The starting design is a nanobody that sits against a helix and a neighbouring strand of its target, an acylphosphatase from Drosophilinae flies.

Target: MGIPDIRQLVTLDFEVYGHVQGLNLTKDTRDRCTKAGITGWVKNSKAGTIVGKMQGPKEEVEKMVTWLSSEGSPGCQIDRCELRNQGNLSRLDYKDFAIRF

Starting binder: QWQLVESGGGLVQAGGSLRLSCTASGRDFENLIMGWYRQTAGNEREWVAFILPSGKSNYADSVKGRFTISRDNAKNTVYLQMNSLKPEDTAVYYCARIEGVSRRGPLADYWGQGTPVTVSS

Folding the sequences together gives this model.
Amino acid sequence: MGIPDIRQLVTLDFEVYGHVQGLNLTKDTRDRCTKAGITGWVKNSKAGTIVGKMQGPKEEVEKMVTWLSSEGSPGCQIDRCELRNQGNLSRLDYKDFAIRF
Amino acid sequence: QWQLVESGGGLVQAGGSLRLSCTASGRDFENLIMGWYRQTAGNEREWVAFILPSGKSNYADSVKGRFTISRDNAKNTVYLQMNSLKPEDTAVYYCARIEGVSRRGPLADYWGQGTPVTVSS
């Protein structure tokens, strides 16, 4: 009998401001989230920001928030990462992490 | 609607310690980034420390090694343990709810009323 994974799942919405479009940020976000077991989506917004939703283990989501707040993809100039709708989940609402258009 | 109530401030001699508390009366406290700011007379508020939902903490350089931020999610409470206090730590200390993070530190969208701390020599 294995030990079940009891890591707390969380959800949040994010918006990244700055010079952040056209620089692979959506692709790198998807790739990092997929590797970390985070599901959800990311897209370029009409306002020039990157927006999305992350759902996954609390620690992994926090690592993503840190990266989106300061570093991002090469060439990005991140001004800030705003967070909304933070909450706990008992199960993930998405099967993968996708780029939306 | 959110409320943040700070307590624990007061007068203390240099080298002393104080523990500040902040009780939140809002939903989803355990999933929010929380922080402490301070403000001296004639200056803008500056961030002091912030704490992630997981308990990971971050500090301004001026307080590293002397101050410790912590949280008790069951009590909707954030603490600031201030040790080795200096006269330059004299300020009004504000608990804050953090809506975002930038390279220059956390970005608060709501503050409490503040609790004054005076450090005498």
């Amino acid at each position: 009998m294995g030990i079940p994974d009891i890591r707390q799942l969380v959800t949040l919405d994010f918006e990244v401001y700055g010079h952040v479009q056209g620089l692979n940020l959506t692709k790198d976000t998807r790739d990092r989230c997929t590797k970390a077991g985070i599901t959800g989506w990311v897209k370029n917004s009409k306002a020039g920001t990157i927006v999305g939703k992350m759902q996954g283990p609390k620690e992994e989501v926090e690592k993503m928030v840190t990266w989106l707040s300061s570093e991002g993809s090469p060439g990005c100039q991140i001004d800030r990462c705003e967070l909304r709708n933070q909450g706990n989940l008992s199960r993930l609402d998405y099967k993968d992490f996708a780029i939306r258009f | 609607q959110w409320q943040l109530v700070e307590s624990g401030g007061g007068l203390v001699q240099a080298g002393g310690s104080l523990r500040l508390s902040c009780t939140a009366s809002g939903r989803d406290f355990e999933n929010l980034i929380m922080g402490w700011y301070r403000q001296t007379a004639g200056n803008e508020r500056e961030w002091v420390a912030f704490i992630l939902p997981s308990g990971k903490s971050n500090y301004a350089d001026s307080v590293k090694g002397r101050f410790t931020i912590s949280r008790d999610n069951a009590k909707n409470t954030v603490y600031l343990q201030m040790n080795s206090l200096k006269p330059e730590d004299t300020a009004v200390y504000y608990c804050a709810r953090i809506e975002g993070v930038s390279r220059r530190g956390p970005l608060a969208d709501y503050w409490g009323q503040g609790t004054p701390v005076t450090v005498s020599s």

Numbering runs sequentially along each chain, without an antibody scheme. Of the binder's three recognition loops, CDR1 meets target Gln86, Gly87 and Asn88, and CDR2 rests on the helix at Lys58 and Glu62. CDR3 follows the strand, pairing its backbone with target Cys81 and Leu83, and also reaches Ser69 and Ser70 on the helix.

Each trial makes one edit to the parent, the best design so far. All structures and outcomes are a model's predictions, not laboratory measurements.

## Trial 1

Is the Ser102→Gln variant predicted to be the better binder?

Result: No, it is predicted to be far worse. In the parent, CDR3's Ser102 lies against target Arg80, but with glutamine the binder cannot be placed reliably. The longer side chain may not fit beside the strand.

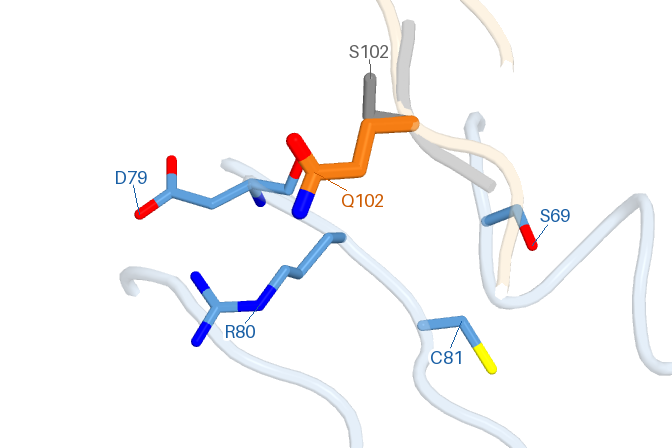
Ser102→Gln overlaid on the parent's pose near target Asp79 and Arg80, with the old side chain gray, the new one orange and target residues blue. Each close-up shows one of several predicted models, with close polar atoms joined by dashes; only those that persist from model to model count as bonds in the text.

## Trial 2

Could you check whether Ser54→Arg improves on the parent?

Result: It makes a far poorer binder in the model. Ser54 in CDR2 hydrogen-bonds to target Glu62 through both backbone and side chain. Arginine could in principle pair with that glutamate, yet no dependable complex emerges, suggesting that it is too bulky here.

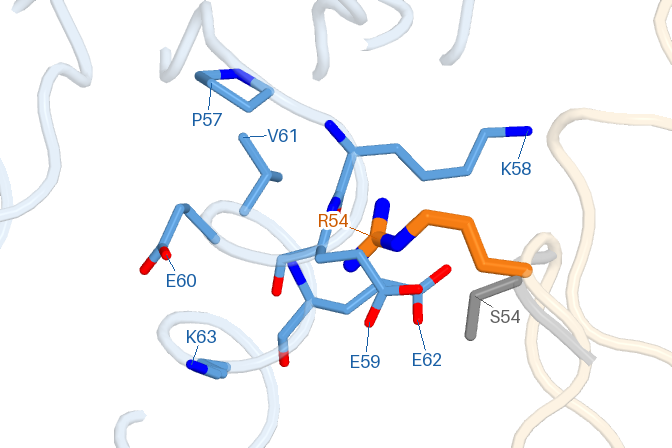
Ser54→Arg overlaid on the parent's pose, beside target Lys58, Glu59 and Glu62.

## Trial 3

Is Ser54→Asp worth making?

Result: Probably not; binding is predicted to fall sharply. The model loses track of where the binder sits. Aspartate replaces a hydroxyl that bonds to target Glu62 with a negative charge, which that glutamate probably repels.

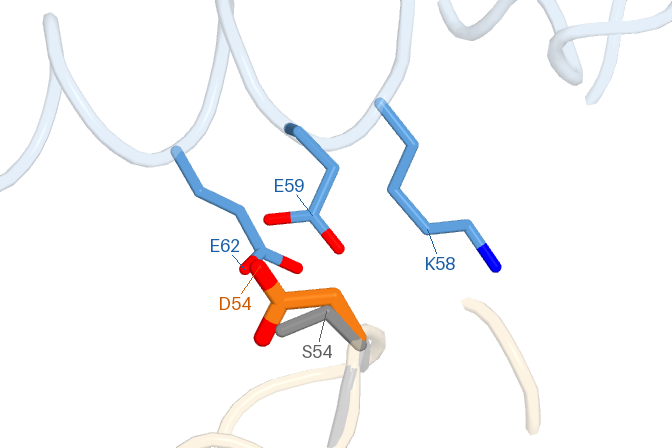
Ser54→Asp superimposed on the parent's pose, with target Lys58, Glu59 and Glu62.

## Trial 4

Does Gly100→Glu give better predicted binding?

Result: No, much worse. Gly100 in CDR3 only grazes target Cys81 and Glu82, and the variant has no convincing placement. Glutamate may crowd the paired backbones, clash in charge with Glu82, or disturb a loop shape that glycine allows.

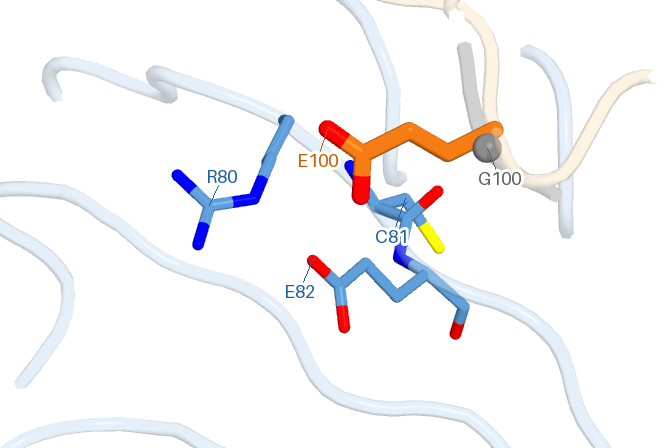
Gly100→Glu laid over the parent's pose, alongside target Arg80, Cys81 and Glu82.

## Trial 5

Would the Asp28→Arg version outperform the parent?

Result: No, it is modelled as a much poorer binder. Asp28 in CDR1 lightly touches target Gln86, while the arginine variant's position is uncertain. So faint an original contact does not explain so large a loss.

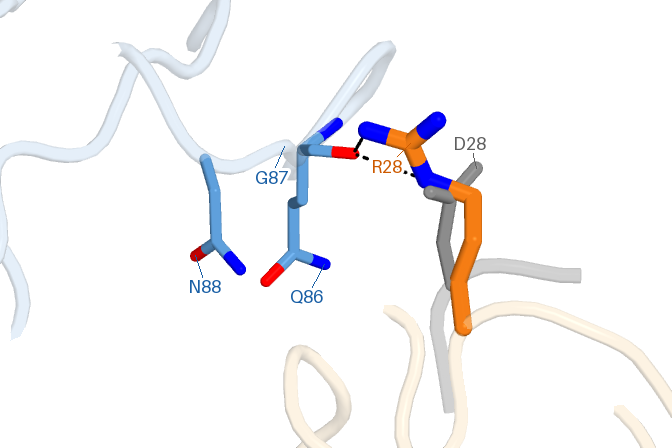
Asp28→Arg near target Gln86, Gly87 and Asn88.

## Trial 6

What about making Asn31→Glu?

Result: Probably not; a steep drop in binding is expected. Asn31 in CDR1 rests on target Gln86 and Gly87 and hydrogen-bonds to Asn88. With glutamate, the model finds no trustworthy arrangement, perhaps because this patch tolerates a negative charge poorly.

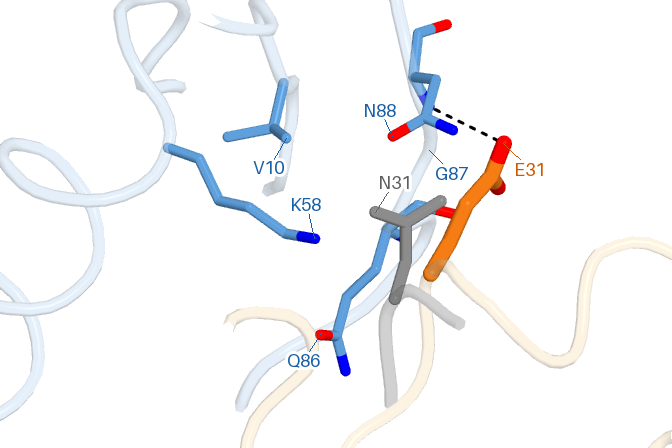
Asn31→Glu with target Val10, Lys58 and Gln86 to Asn88.

## Trial 7

Is Asp28→Gln predicted to strengthen binding?

Result: Yes, it is predicted better and becomes the parent. Where aspartate brushes only target Gln86, glutamine also brushes Gly87 and Asn88. Elsewhere, binder Pro53 settles against target Glu62. A neutral amide may suit this edge better than either charge, though the contacts remain light.

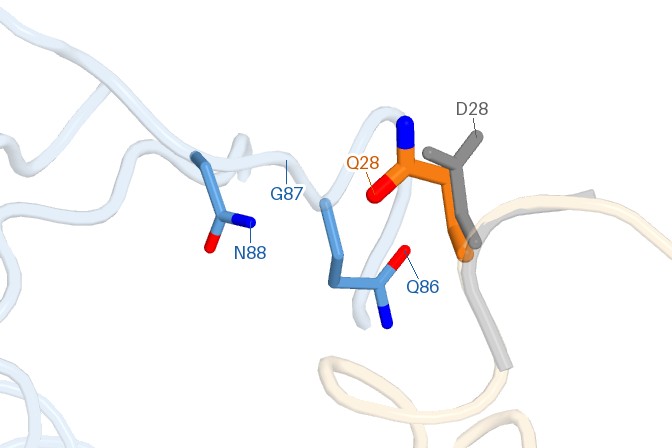
Asp28→Gln beside target Gln86, Gly87 and Asn88.

## Trial 8

Can you tell whether Arg103→Met beats the parent?

Result: It is predicted to bind far more poorly. Arg103 in CDR3 leans on target Ser70, and methionine leaves the binder without a reliable position. Arginine's charged, hydrogen-bonding tip may matter, but that contact alone does not show why.

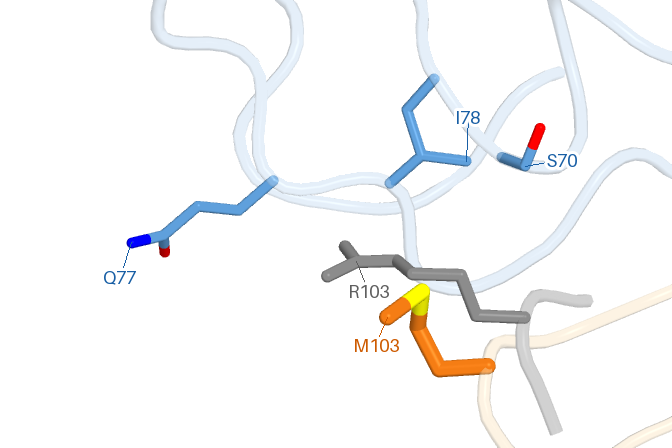
Arg103→Met overlaid on the parent's pose, near target Ser70, Gln77 and Ile78.

## Trial 9

Would Glu99→Tyr be worthwhile?

Result: Probably, yes. A gain in binding is predicted, and the edit is carried forward. Glu99 in CDR3 sits close to target Glu82, another negative charge. Tyrosine instead packs against Glu82 and keeps the backbone hydrogen bond to target Leu83, although binder Pro53 loses its contact with target Glu62. Trading repulsion for packing plausibly explains the gain.

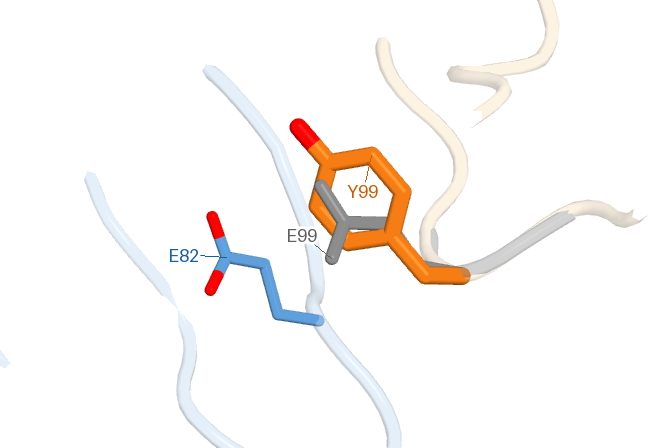
Glu99→Tyr next to target Glu82.

## Trial 10

Is the Leu32→Phe variant expected to bind better?

Result: No, it is predicted comparable, so leucine stays. Either side chain at this CDR1 position rests against target Gln86, and the larger ring finds no new partner.

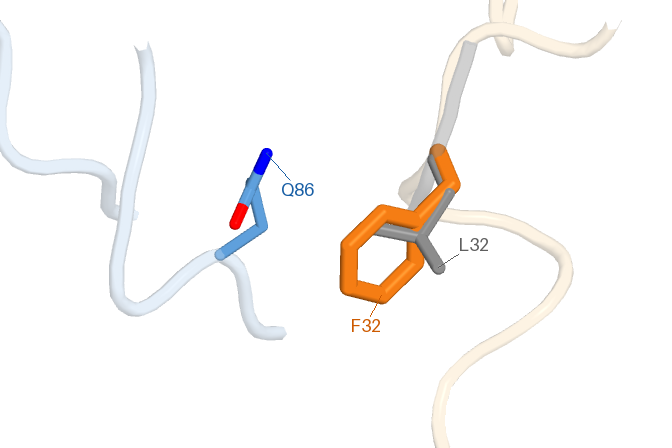
Leu32→Phe beside target Gln86.

## Trial 11

Could you check Ile33→Leu against the parent?

Result: They are on par in the model, and isoleucine stays. Both isomers only skim target Leu83 from CDR1, so moving the side chain's branch probably changes little at the interface.

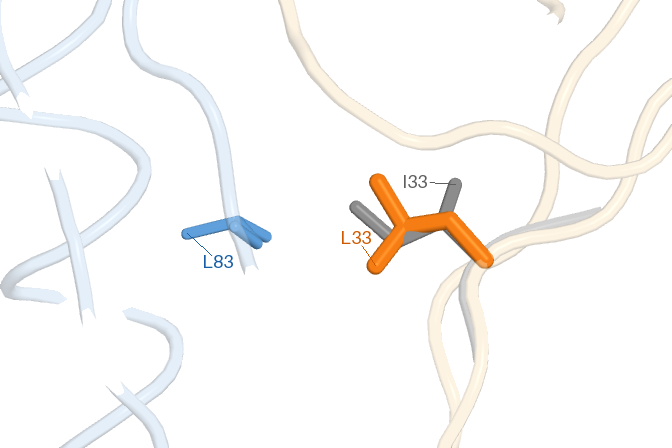
Ile33→Leu near target Leu83.

## Trial 12

Is there a case for Asn31→Asp?

Result: Probably not; predicted binding falls steeply. Asparagine's contacts with target Gln86, Gly87 and Asn88 give way to an uncertain complex. Aspartate is nearly the same size as asparagine, so this result and the glutamate one together point to negative charge as the likely problem.

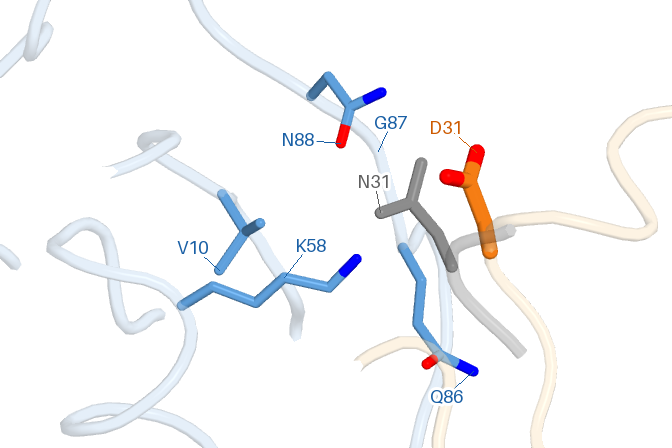
Asn31→Asp with target Val10, Lys58 and Gln86 to Asn88.

## Trial 13

Does the model favor Ser102→Gly?

Result: No, predicted binding is similar, and serine stays. Glycine trades packing against target Arg80 for glancing contacts with Ser69, Asp79 and Arg80, while binder Arg103 gains a backbone hydrogen bond with target Asp79. Given the glutamine result, smallness seems to matter more here than the hydroxyl.

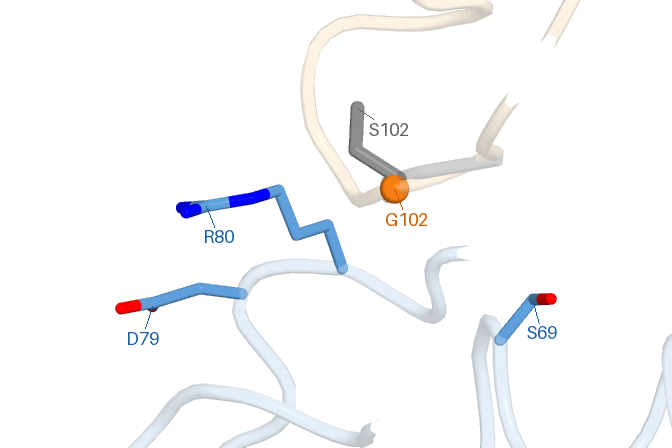
Ser102→Gly among target Ser69, Asp79 and Arg80.

## Trial 14

Is the Leu52→Phe version a better binder than the parent?

Result: Yes, it is the better binder in the model and becomes the parent. Leucine at this CDR2 position lies against target Glu62. Phenylalanine keeps that contact and also reaches Val65, so its ring probably buries more nonpolar surface on the helix.

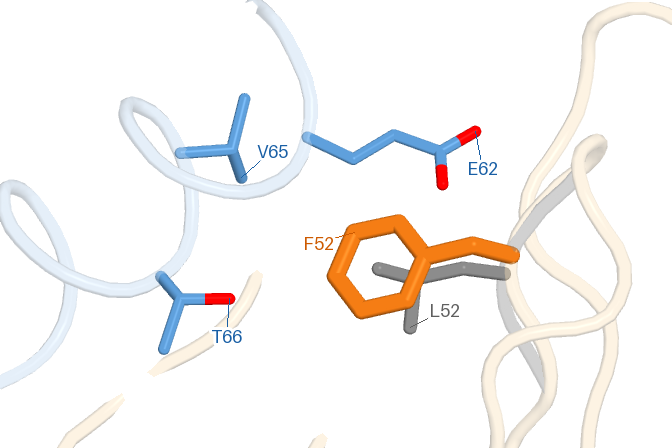
Leu52→Phe by target Glu62, Val65 and Thr66.

## Trial 15

Would Ser54→Gly pay off?

Result: Probably not; binding is predicted to fall. In this parent, serine nestles against target Lys58 and Glu59 besides bonding to Glu62. Glycine retains only the backbone hydrogen bond to Glu62. The loss is milder than with arginine or aspartate, suggesting that glycine fits but lacks serine's useful side-chain contacts.

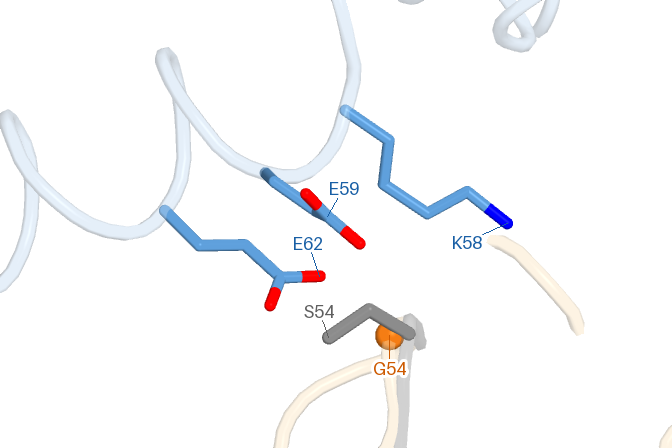
Ser54→Gly with target Lys58, Glu59 and Glu62.

## Trial 16

Is Asn31→Ser predicted to improve binding?

Result: No, it is predicted comparable, so asparagine stays. Serine still meets target Gln86 but gives up the Gly87 contact and the hydrogen bond to Asn88. Binder Gln28 gains a hydrogen bond to the backbone of target Gln86, which may compensate. Being uncharged appears more important at position 31 than reaching Asn88.

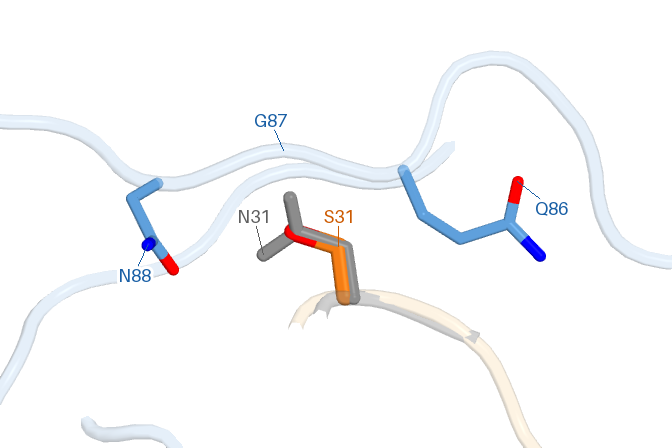
Asn31→Ser near target Gln86, Gly87 and Asn88.

## Trial 17

How does Lys56→Asp compare with the parent?

Result: Their predicted binding is on par, and lysine stays. Lys56 in CDR2 grazes target Glu62 and Lys63, whereas aspartate grazes only Glu62. Indifference to a charge reversal suggests a peripheral, solvent-exposed position.

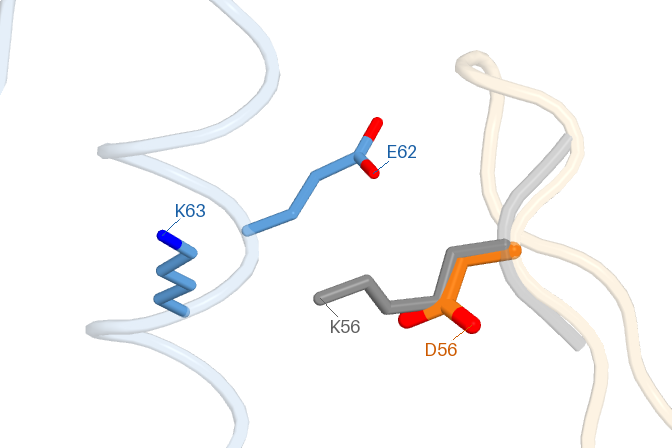
Lys56→Asp beside target Glu62 and Lys63.

## Trial 18

Is Tyr99→Phe worth adopting?

Result: Not for binding; no real change is expected, so tyrosine stays. Phenylalanine preserves both the packing against target Glu82 and the backbone bond with Leu83. The uncharged ring appears sufficient without the hydroxyl.

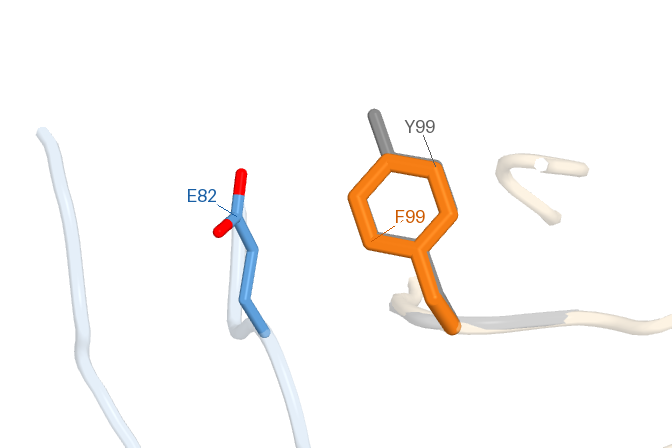
Tyr99→Phe next to target Glu82.

## Trial 19

Is the Phe52→Trp variant predicted to bind more tightly?

Result: No, it is predicted about the same, and phenylalanine stays. Both cover target Glu62 and Val65. Once an aromatic side chain reaches the valine, extra size seems to add little.

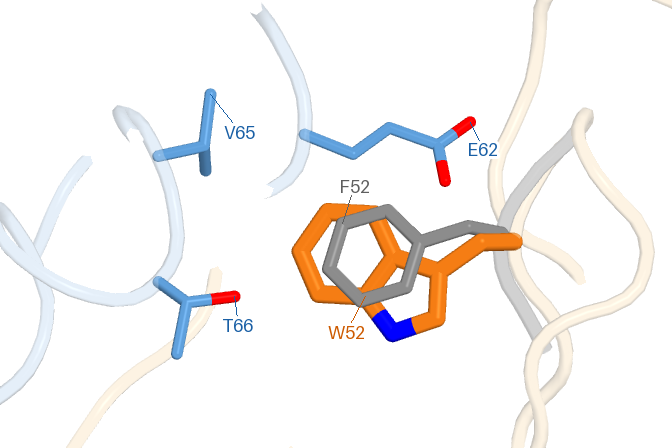
Phe52→Trp by target Glu62, Val65 and Thr66.

## Which design ranks highest?

The best design carries Asp28→Gln, Leu52→Phe and Glu99→Tyr. It is predicted to bind far better than the start, and its interface is modelled with confidence.

Final binder: QWQLVESGGGLVQAGGSLRLSCTASGRQFENLIMGWYRQTAGNEREWVAFIFPSGKSNYADSVKGRFTISRDNAKNTVYLQMNSLKPEDTAVYYCARIYGVSRRGPLADYWGQGTPVTVSS

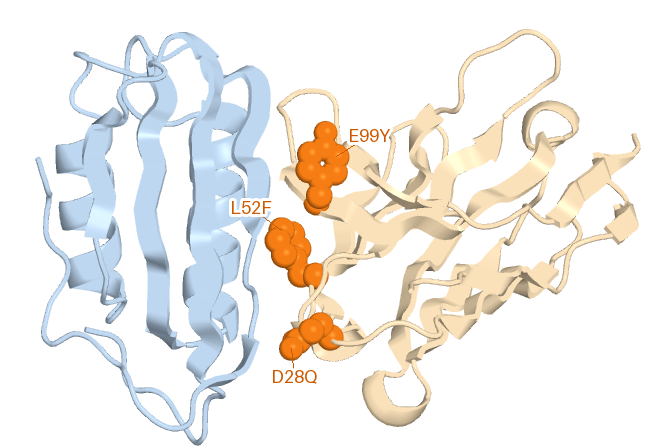
The whole final complex, with the target pale blue, the binder pale orange and the side chains that differ from the start as orange spheres.

## What does this target want from a binder?

Along the strand, the predictions favor backbone pairing of binder residues 99 and 101 with target Leu83 and Cys81. They prefer an uncharged aromatic at 99 against target Glu82, glycine at 100, serine or glycine at 102, and arginine at 103. Binder Leu107 also rests on target Arg80, though no trial tests it.

On the helix, they favor phenylalanine or tryptophan at binder position 52, spanning target Glu62 and Val65, and serine at 54, hydrogen-bonding to Glu62. Near target Gln86 to Asn88, neutral polar side chains fare best: glutamine at binder position 28, and asparagine or serine at 31. The edits tried at 32, 33 and 56 make little predicted difference.

The predictions argue against acidic residues at binder positions 31, 54, 99 and 100, against arginine at 28 or 54, and against glycine at 54, glutamine at 102 or methionine at 103.